# Reading a minibinder interface, one mutation at a time

Our target was a DUF2267 domain-containing protein from the Asgard group, with this sequence: MTTKITSLDSSVHTTVEWMRDIQKELGWDDEERTYAATKAALHGIRDRLPVTEAVQFSAHLPMVLKGVYFQSYQPDETPKKIRNRDEFLNYIKDNFDQGPLDPETILMALLKVYKQRTKSTGELKDIEAILPEDLRGLFTKVIKD

Our starting point was a helical minibinder of 71 residues: SEEEEERLVRFLIKDIEGVFNAALKLADYDRGLFRKVMDAFLEFVEAFGKHEELGRVVRELEAELEEVARQ

The two are predicted to dock like this:
Amino acid sequence: MTTKITSLDSSVHTTVEWMRDIQKELGWDDEERTYAATKAALHGIRDRLPVTEAVQFSAHLPMVLKGVYFQSYQPDETPKKIRNRDEFLNYIKDNFDQGPLDPETILMALLKVYKQRTKSTGELKDIEAILPEDLRGLFTKVIKD
Amino acid sequence: SEEEEERLVRFLIKDIEGVFNAALKLADYDRGLFRKVMDAFLEFVEAFGKHEELGRVVRELEAELEEVARQ
Repeated sequence: MTTKITSLDSSVHTTVEWMRDIQKELGWDDEERTYAATKAALHGIRDRLPVTEAVQFSAHLPMVLKGVYFQSYQPDETPKKIRNRDEFLNYIKDNFDQGPLDPETILMALLKVYKQRTKSTGELKDIEAILPEDLRGLFTKVIKD
Repeated sequence: SEEEEERLVRFLIKDIEGVFNAALKLADYDRGLFRKVMDAFLEFVEAFGKHEELGRVVRELEAELEEVARQ
């Protein structure tokens, strides 16, 4: 069934491209670690956003990363009580299960690839606009870059 | 390889379930948001509907979401 195999390969292909771009941005050799770090950063963004914005952010993700993004989502427990930059970065770090992590590095890598692949800063600007000033700067860096 | 395909299928089932569970939870919040995530789930139906194993999963879960949409 060549058509089924081709369709399945094309369905995951875009996610593989995103993961390669993120891994290259990080300078890492470990695909599994890159995936785990990306998942932690996605869940950090998801959980800090009000439900409407969290769903809007997901619309630009490739299909398979949308699935990763929504795993274990608890919208009734969001937005998480995260008031500043350090609390947000610690939240990402605490959701990472493979040892030490520099959470700003993975967050920046993810957001850079998001901007590049979607060719739009519109959603990132919408997020920037709803965040308190101390958190906002993380997104401002990527938007202006 | 056949082993790599099996791992990918199990991974994709978790993805499919992730979007499905999110849609169910959002149905209690906002019918518009439920609709947006259900539309995202339909991307999985389009992509995987003809795959032997994944197709059964997406069609079964699609039927559940359609029932929620009617309520």

The site was a largely helical face of the target, with the hydrophobic side chains of Met63, Val64 and Phe70 running past Lys66 and Gly67 toward a loop containing Tyr73, Pro75 and Asp76. The binder's first helix stretched from the target's Val12, Tyr35 and Val64 to that loop. Its second helix covered the target's Val51, Thr52 and Val55 and continued across Met63.

Every structure and outcome you will meet here was computed, and none was confirmed by experiment. Each variant carried a single mutation in the binder and was compared with the baseline, meaning the best design up to that point.

## Leucine 8 to phenylalanine

Changing leucine 8 to phenylalanine was predicted to destabilize the complex severely. The binder's Leu8, in the first helix, had no consistent contact with the target, and with phenylalanine there the binder could no longer be placed reliably. The larger ring may have disturbed the binder's own packing, but the contacts did not reveal a cause.

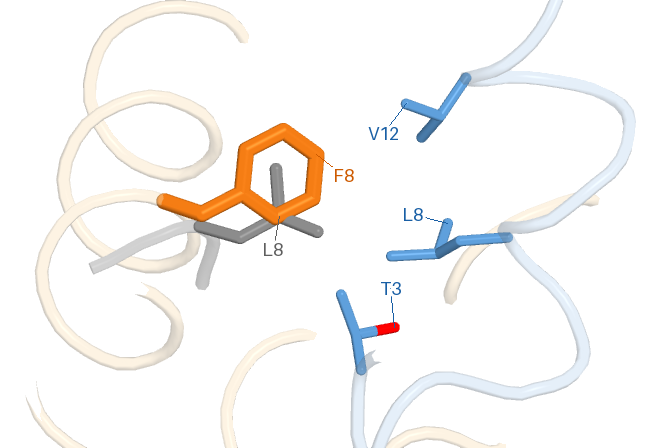
Leucine 8 to phenylalanine, with the old side chain in gray, the new one in orange, and the target's Thr3, Leu8 and Val12 in blue. In every panel, a dashed line is a polar contact in that particular model; a bond that most other predictions lack is treated as absent in the text.

## Lysine 14 to threonine

With lysine 14 to threonine, computed binding went down sharply. Lys14, also in the first helix, had only grazed the target's Gln71, yet the variant had no dependable binding geometry. So faint a contact hardly explained that. One possibility was the helix itself, since threonine branches close to the backbone and suits a helix less well than lysine.

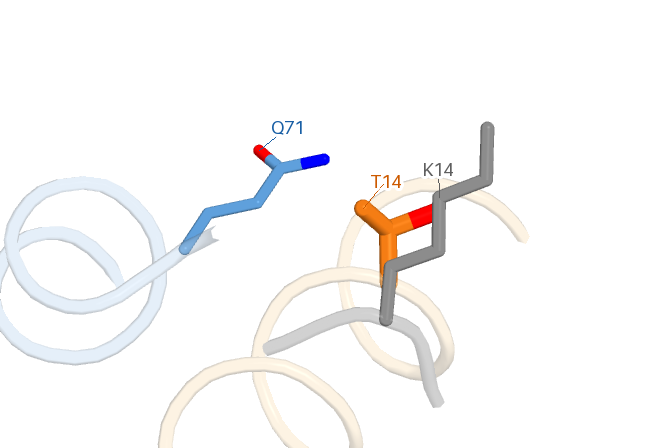
Lysine 14 to threonine, shown with the target's Gln71.

## Phenylalanine 44 to arginine

The mutation of phenylalanine 44 to arginine was predicted to be strongly deleterious. From the second helix, Phe44 had rested against the target's Met63, the familiar pairing of an aromatic ring with a flexible, sulfur-containing side chain. The arginine variant gave no trustworthy arrangement of the two proteins. Presumably a charged group was a poor substitute for the ring on this greasy patch.

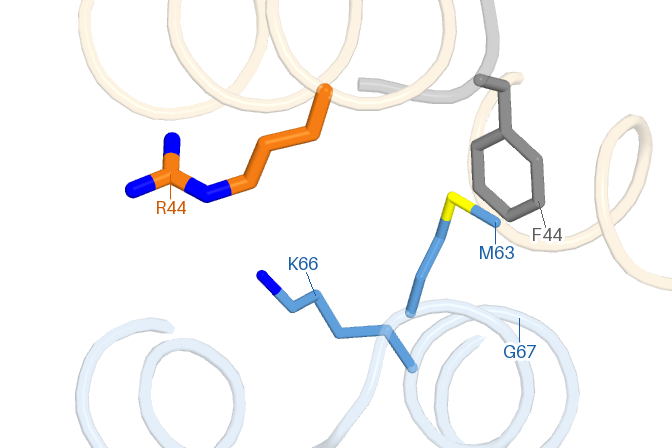
Phenylalanine 44 to arginine, with the variant overlaid on the baseline's pose beside the target's Met63, Lys66 and Gly67.

## Phenylalanine 11 to leucine

Replacing phenylalanine 11 with leucine was predicted to be roughly neutral. Phe11 had reached from the first helix to the target's Tyr35 and Val64. The smaller leucine kept no regular contact, and the binder's Asp15 also lost its packing against Val64. Apparently those contacts contributed little, a reminder that touching the target and holding on to it are different things. With nothing gained, the baseline kept Phe11.

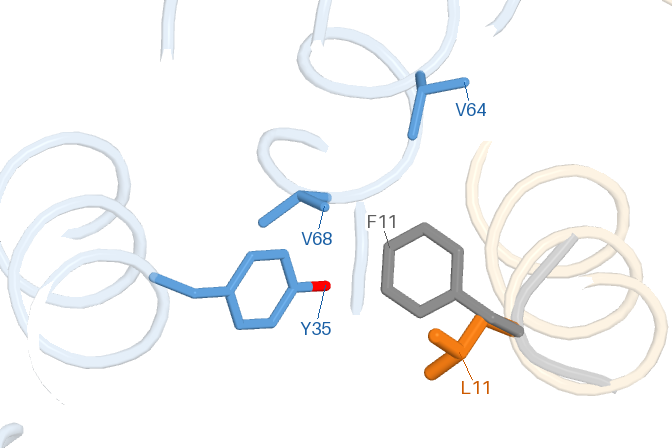
Phenylalanine 11 to leucine, shown with the target's Tyr35, Val64 and Val68.

## Tyrosine 29 to lysine

Tyrosine 29 to lysine was expected to hurt a great deal. Tyr29, at the end of the first helix, had just brushed the target's Pro75. You might imagine a lysine here pairing with the target's nearby Asp76, but the prediction settled on no convincing complex. Perhaps the position needed a less polar side chain against the proline ring.

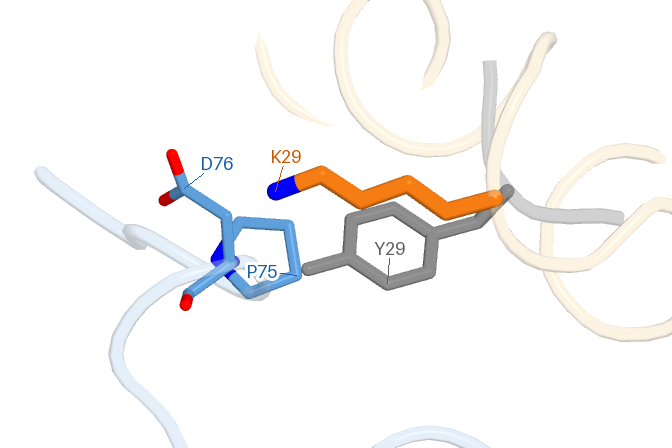
Tyrosine 29 to lysine, with the variant overlaid on the baseline's pose near the target's Pro75 and Asp76.

## Glutamate 52 to glutamine

Computed binding went far down when glutamate 52 became glutamine. Glu52 sat in the loop after the binder's second helix and made only glancing contact with the target's Lys4. Glutamine kept the shape but removed the negative charge, and the binder's placement became uncertain. A lost electrostatic attraction was conceivable, although the contact seemed too slight to account for such a change.

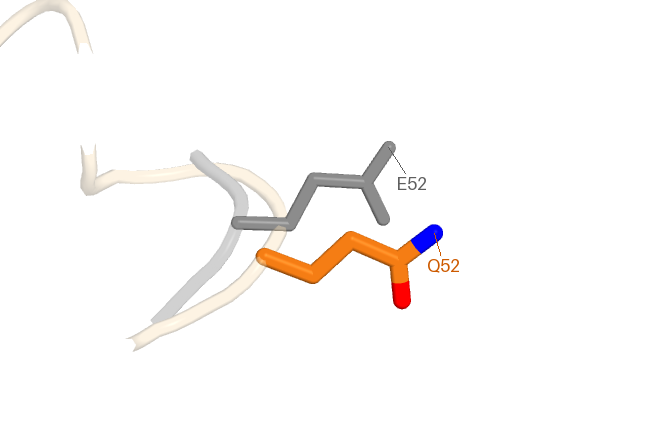
Glutamate 52 to glutamine, with no target residue near enough to be drawn.

## Phenylalanine 48 to isoleucine

Next came phenylalanine 48 to isoleucine, which was predicted to destabilize the complex greatly. Phe48, late in the second helix, had bridged the target's Leu8, Ser11 and Met63. With isoleucine, no reliable complex emerged. Both side chains are hydrophobic, so the likely difference was reach and shape: a short, branched group could not span the same surface as a flat ring.

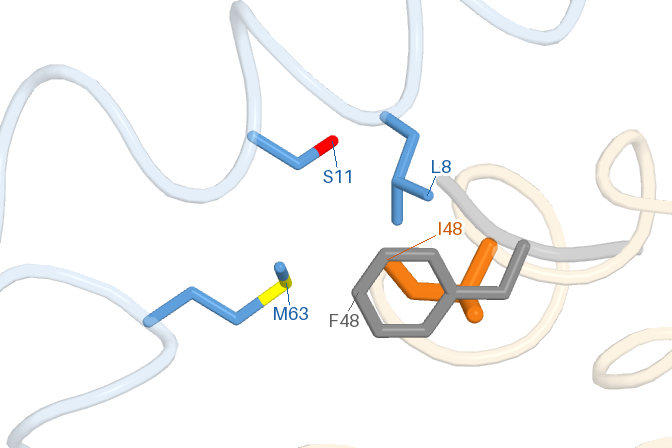
Phenylalanine 48 to isoleucine, with the variant overlaid on the baseline's pose beside the target's Leu8, Ser11 and Met63.

## Glutamate 43 to methionine

Turning glutamate 43 into methionine was predicted to be deleterious. Glu43 had done two jobs from the second helix, lying against the target's Met63 while forming a salt bridge with its Lys66. Methionine preserved the packing but could not supply the charge, and the binder's Leu12 also slipped away from the target's Val12. The simplest reading was that the salt bridge mattered, even beside a hydrophobic patch.

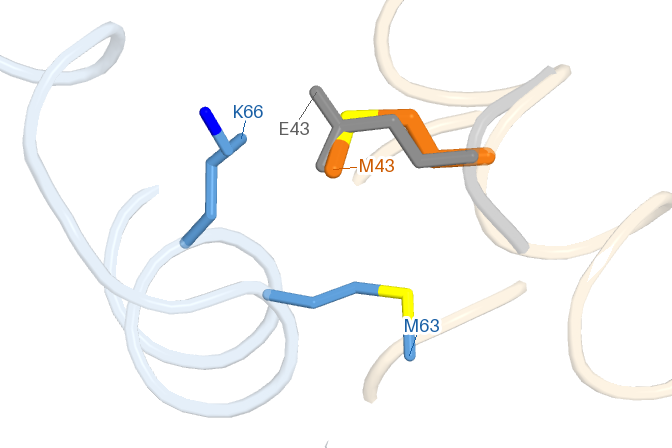
Glutamate 43 to methionine, shown with the target's Met63 and Lys66.

## Tyrosine 29 to methionine

Changing tyrosine 29 to methionine was predicted to stabilize the complex substantially. Where tyrosine had only skimmed the target's Pro75, methionine packed against both Pro75 and Asp76. Think back to lysine, which is also long and flexible but ends in a charge. Together, the variants suggested that this loop suited a side chain both pliable and nonpolar, able to settle where the rigid ring had not. This variant became the baseline, and Met29 was carried forward.

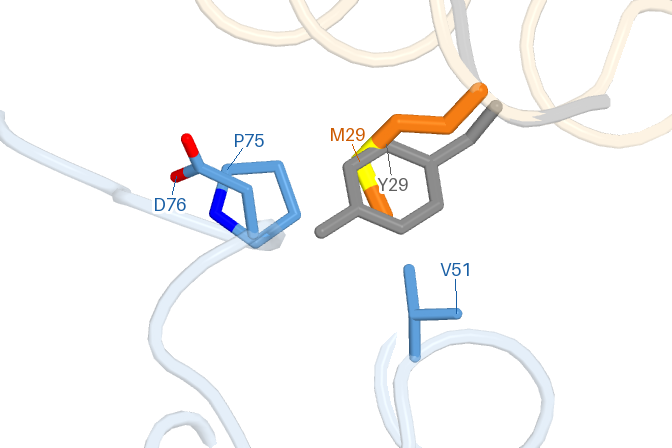
Tyrosine 29 to methionine, shown with the target's Val51, Pro75 and Asp76.

## Phenylalanine 44 to alanine

On the new baseline, phenylalanine 44 to alanine sent computed binding steeply down. The ring that had covered the target's Met63 was cut back to a methyl group, and the binder again lacked a well-defined position. Because alanine is uncharged, this sharpened the lesson from arginine. Losing the large hydrophobic ring was probably enough to explain both results.

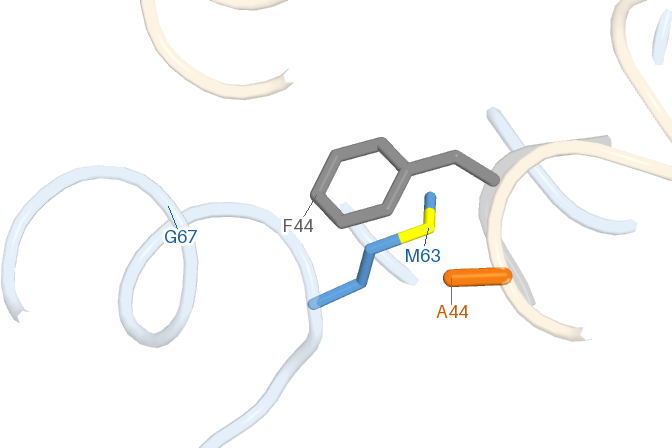
Phenylalanine 44 to alanine, shown with the target's Met63 and Gly67.

## Aspartate 15 to leucine

The mutation of aspartate 15 to leucine was expected to hurt. In the baseline, this first-helix aspartate lay against the target's Val64 and Gly67 and made hydrogen bonds to Gln71 and the backbone of Val68. Leucine packed against all of those residues, but its side chain could make no hydrogen bonds.

Elsewhere, the binder's Val19 gained contact with the target's Phe70, while Phe11 lost the target's Val68 and Leu12 lost its Val64. Extra hydrophobic contact apparently did not repay the missing hydrogen bonds and the disturbed packing nearby.

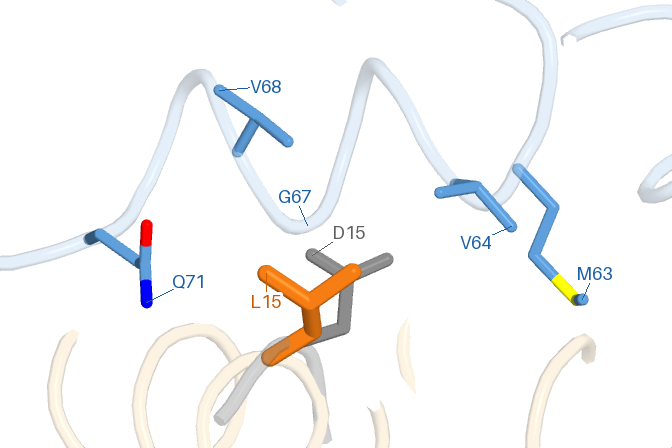
Aspartate 15 to leucine, shown with the target's Met63, Val64, Gly67, Val68 and Gln71.

## Valine 19 to asparagine

Valine 19 to asparagine was predicted to be highly deleterious. From the middle of the first helix, Val19 had lightly touched the target's Lys66, Gly67 and Phe70. Asparagine still grazed Lys66 and Phe70, so the contacts changed too little to explain the drop. A plausible cost was placing a polar amide in a sheltered, hydrophobic spot without a hydrogen-bonding partner.

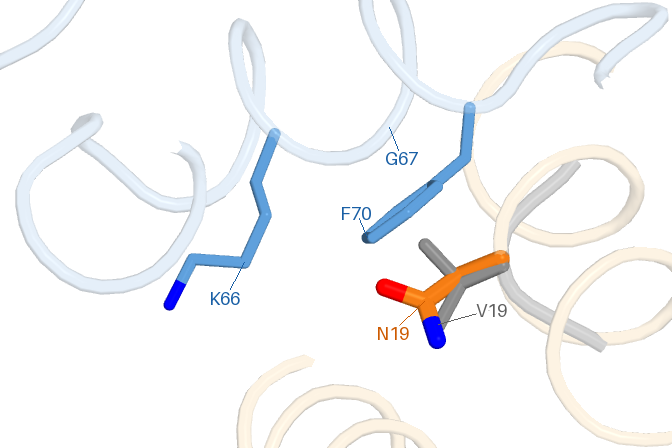
Valine 19 to asparagine, shown with the target's Lys66, Gly67 and Phe70.

## Valine 19 to alanine

For valine 19 to alanine, computed binding went down by a wide margin. Valine's light touches on the target's Lys66, Gly67 and Phe70 gave way to a complex that could not be modelled with confidence. Polarity could not be blamed this time. Taking both substitutions together, valine probably supplied nonpolar bulk that supported the interface or the binder's own core.

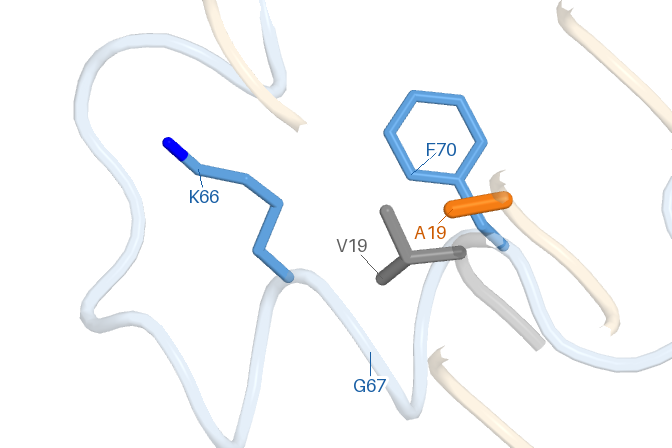
Valine 19 to alanine, shown with the target's Lys66, Gly67 and Phe70.

## Alanine 40 to valine

Substituting valine for alanine 40 was predicted to destabilize the complex. Ala40, in the second helix, had been only just within reach of the target's Lys66. Valine packed against that lysine, and the binder's Val19 picked up contact with the target's Phe70. The added contacts did not explain the decline; the branched side chain may have crowded the space or strained the helix.

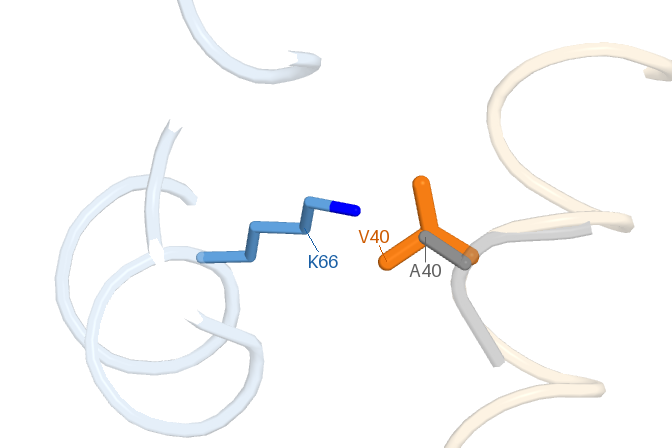
Alanine 40 to valine, shown with the target's Lys66.

## Glycine 18 to alanine

With glycine 18 to alanine, computed binding went up. Gly18, in the first helix, had made only marginal contact with the target's Gly67, Phe70 and Gln71. The new methyl group packed against Phe70 and Gln71, and the binder's Ala40 now rested on the target's Lys66. Asp15 gave up its hydrogen bond to Gln71 but kept the one to the Val68 backbone.

Alanine probably filled a small gap, and it also favors a helix more than glycine does. This variant became the baseline, carrying both Ala18 and Met29.

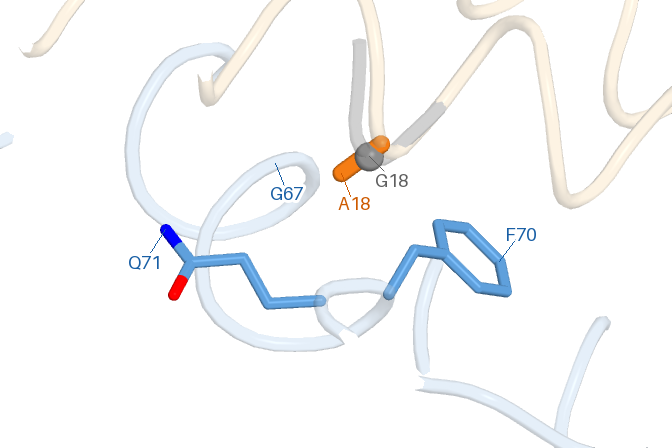
Glycine 18 to alanine, shown with the target's Gly67, Phe70 and Gln71.

## Alanine 22 to leucine

Changing alanine 22 to leucine was expected to hurt badly. Ala22, a turn further along the first helix, already sat against the target's Phe70. Leucine reached Phe70, Tyr73 and Pro75, and the binder's Asp15 regained its hydrogen bond to Gln71.

But look at the neighbors. The binder's Leu26 lost the target's Pro75, Lys36 lost Val55, and Val37 lost Phe70. The larger side chain seemed to act as a wedge, making its own contacts at the expense of packing along both helices.

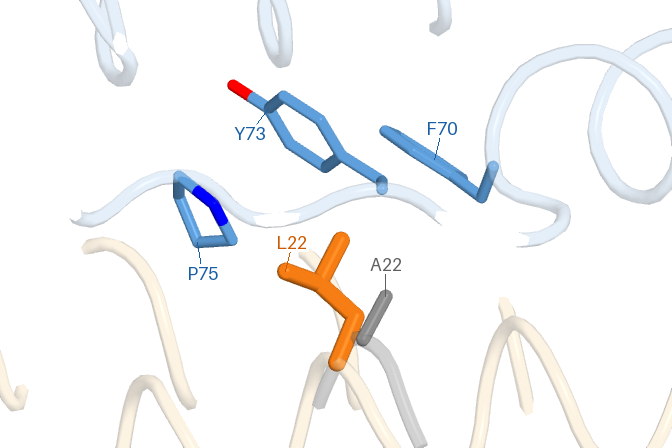
Alanine 22 to leucine, shown with the target's Phe70, Tyr73 and Pro75.

## What this target wants from a binder

The best design combined tyrosine 29 to methionine with glycine 18 to alanine. Its modelled interface was confident, and its computed binding was far above that of the starting design.

Here is its sequence: SEEEEERLVRFLIKDIEAVFNAALKLADMDRGLFRKVMDAFLEFVEAFGKHEELGRVVRELEAELEEVARQ

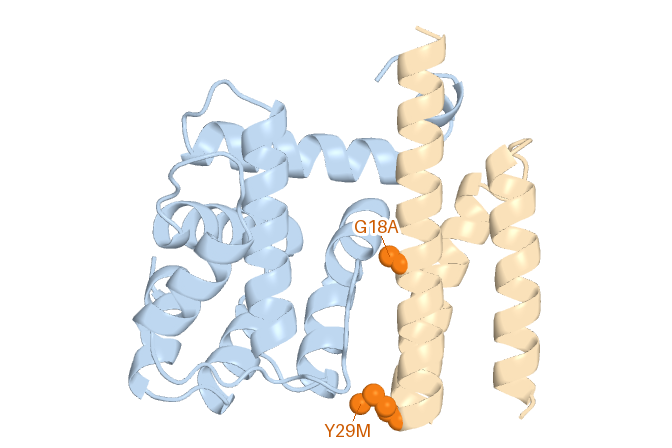
The whole final complex, with the target in pale blue, the binder in pale orange, and the mutated side chains Ala18 and Met29 as orange spheres.

So what did the predictions favor? Around the target's Met63, they favored aromatic rings at binder positions 44 and 48, the latter also reaching the target's Val12 in the final design. At the target's Pro75 and Asp76, they preferred flexible, nonpolar Met29 to tyrosine or lysine. Near the target's Phe70 and Lys66, size appeared critical, with alanine favored at binder positions 18, 22 and 40, and valine at 19.

They also favored keeping the binder's Glu43 for its salt bridge to the target's Lys66, and Asp15 for its hydrogen bond to the Val68 backbone. Phe11 tolerated leucine. The binder's Lys25 and Leu26 on the target's loop, and Leu33, Lys36 and Val37 around its Val55, stayed in the interface but were never varied.

Finally, the predictions argued against removing the rings at 44 and 48, trading the acidic side chains at 15 and 43 for hydrophobic ones, or enlarging the alanines at 22 and 40. They also urged caution with the binder's Leu8, Lys14 and Glu52, which proved sensitive despite little or no target contact. Added packing was expected to help where it filled a gap and left the surrounding interface largely intact.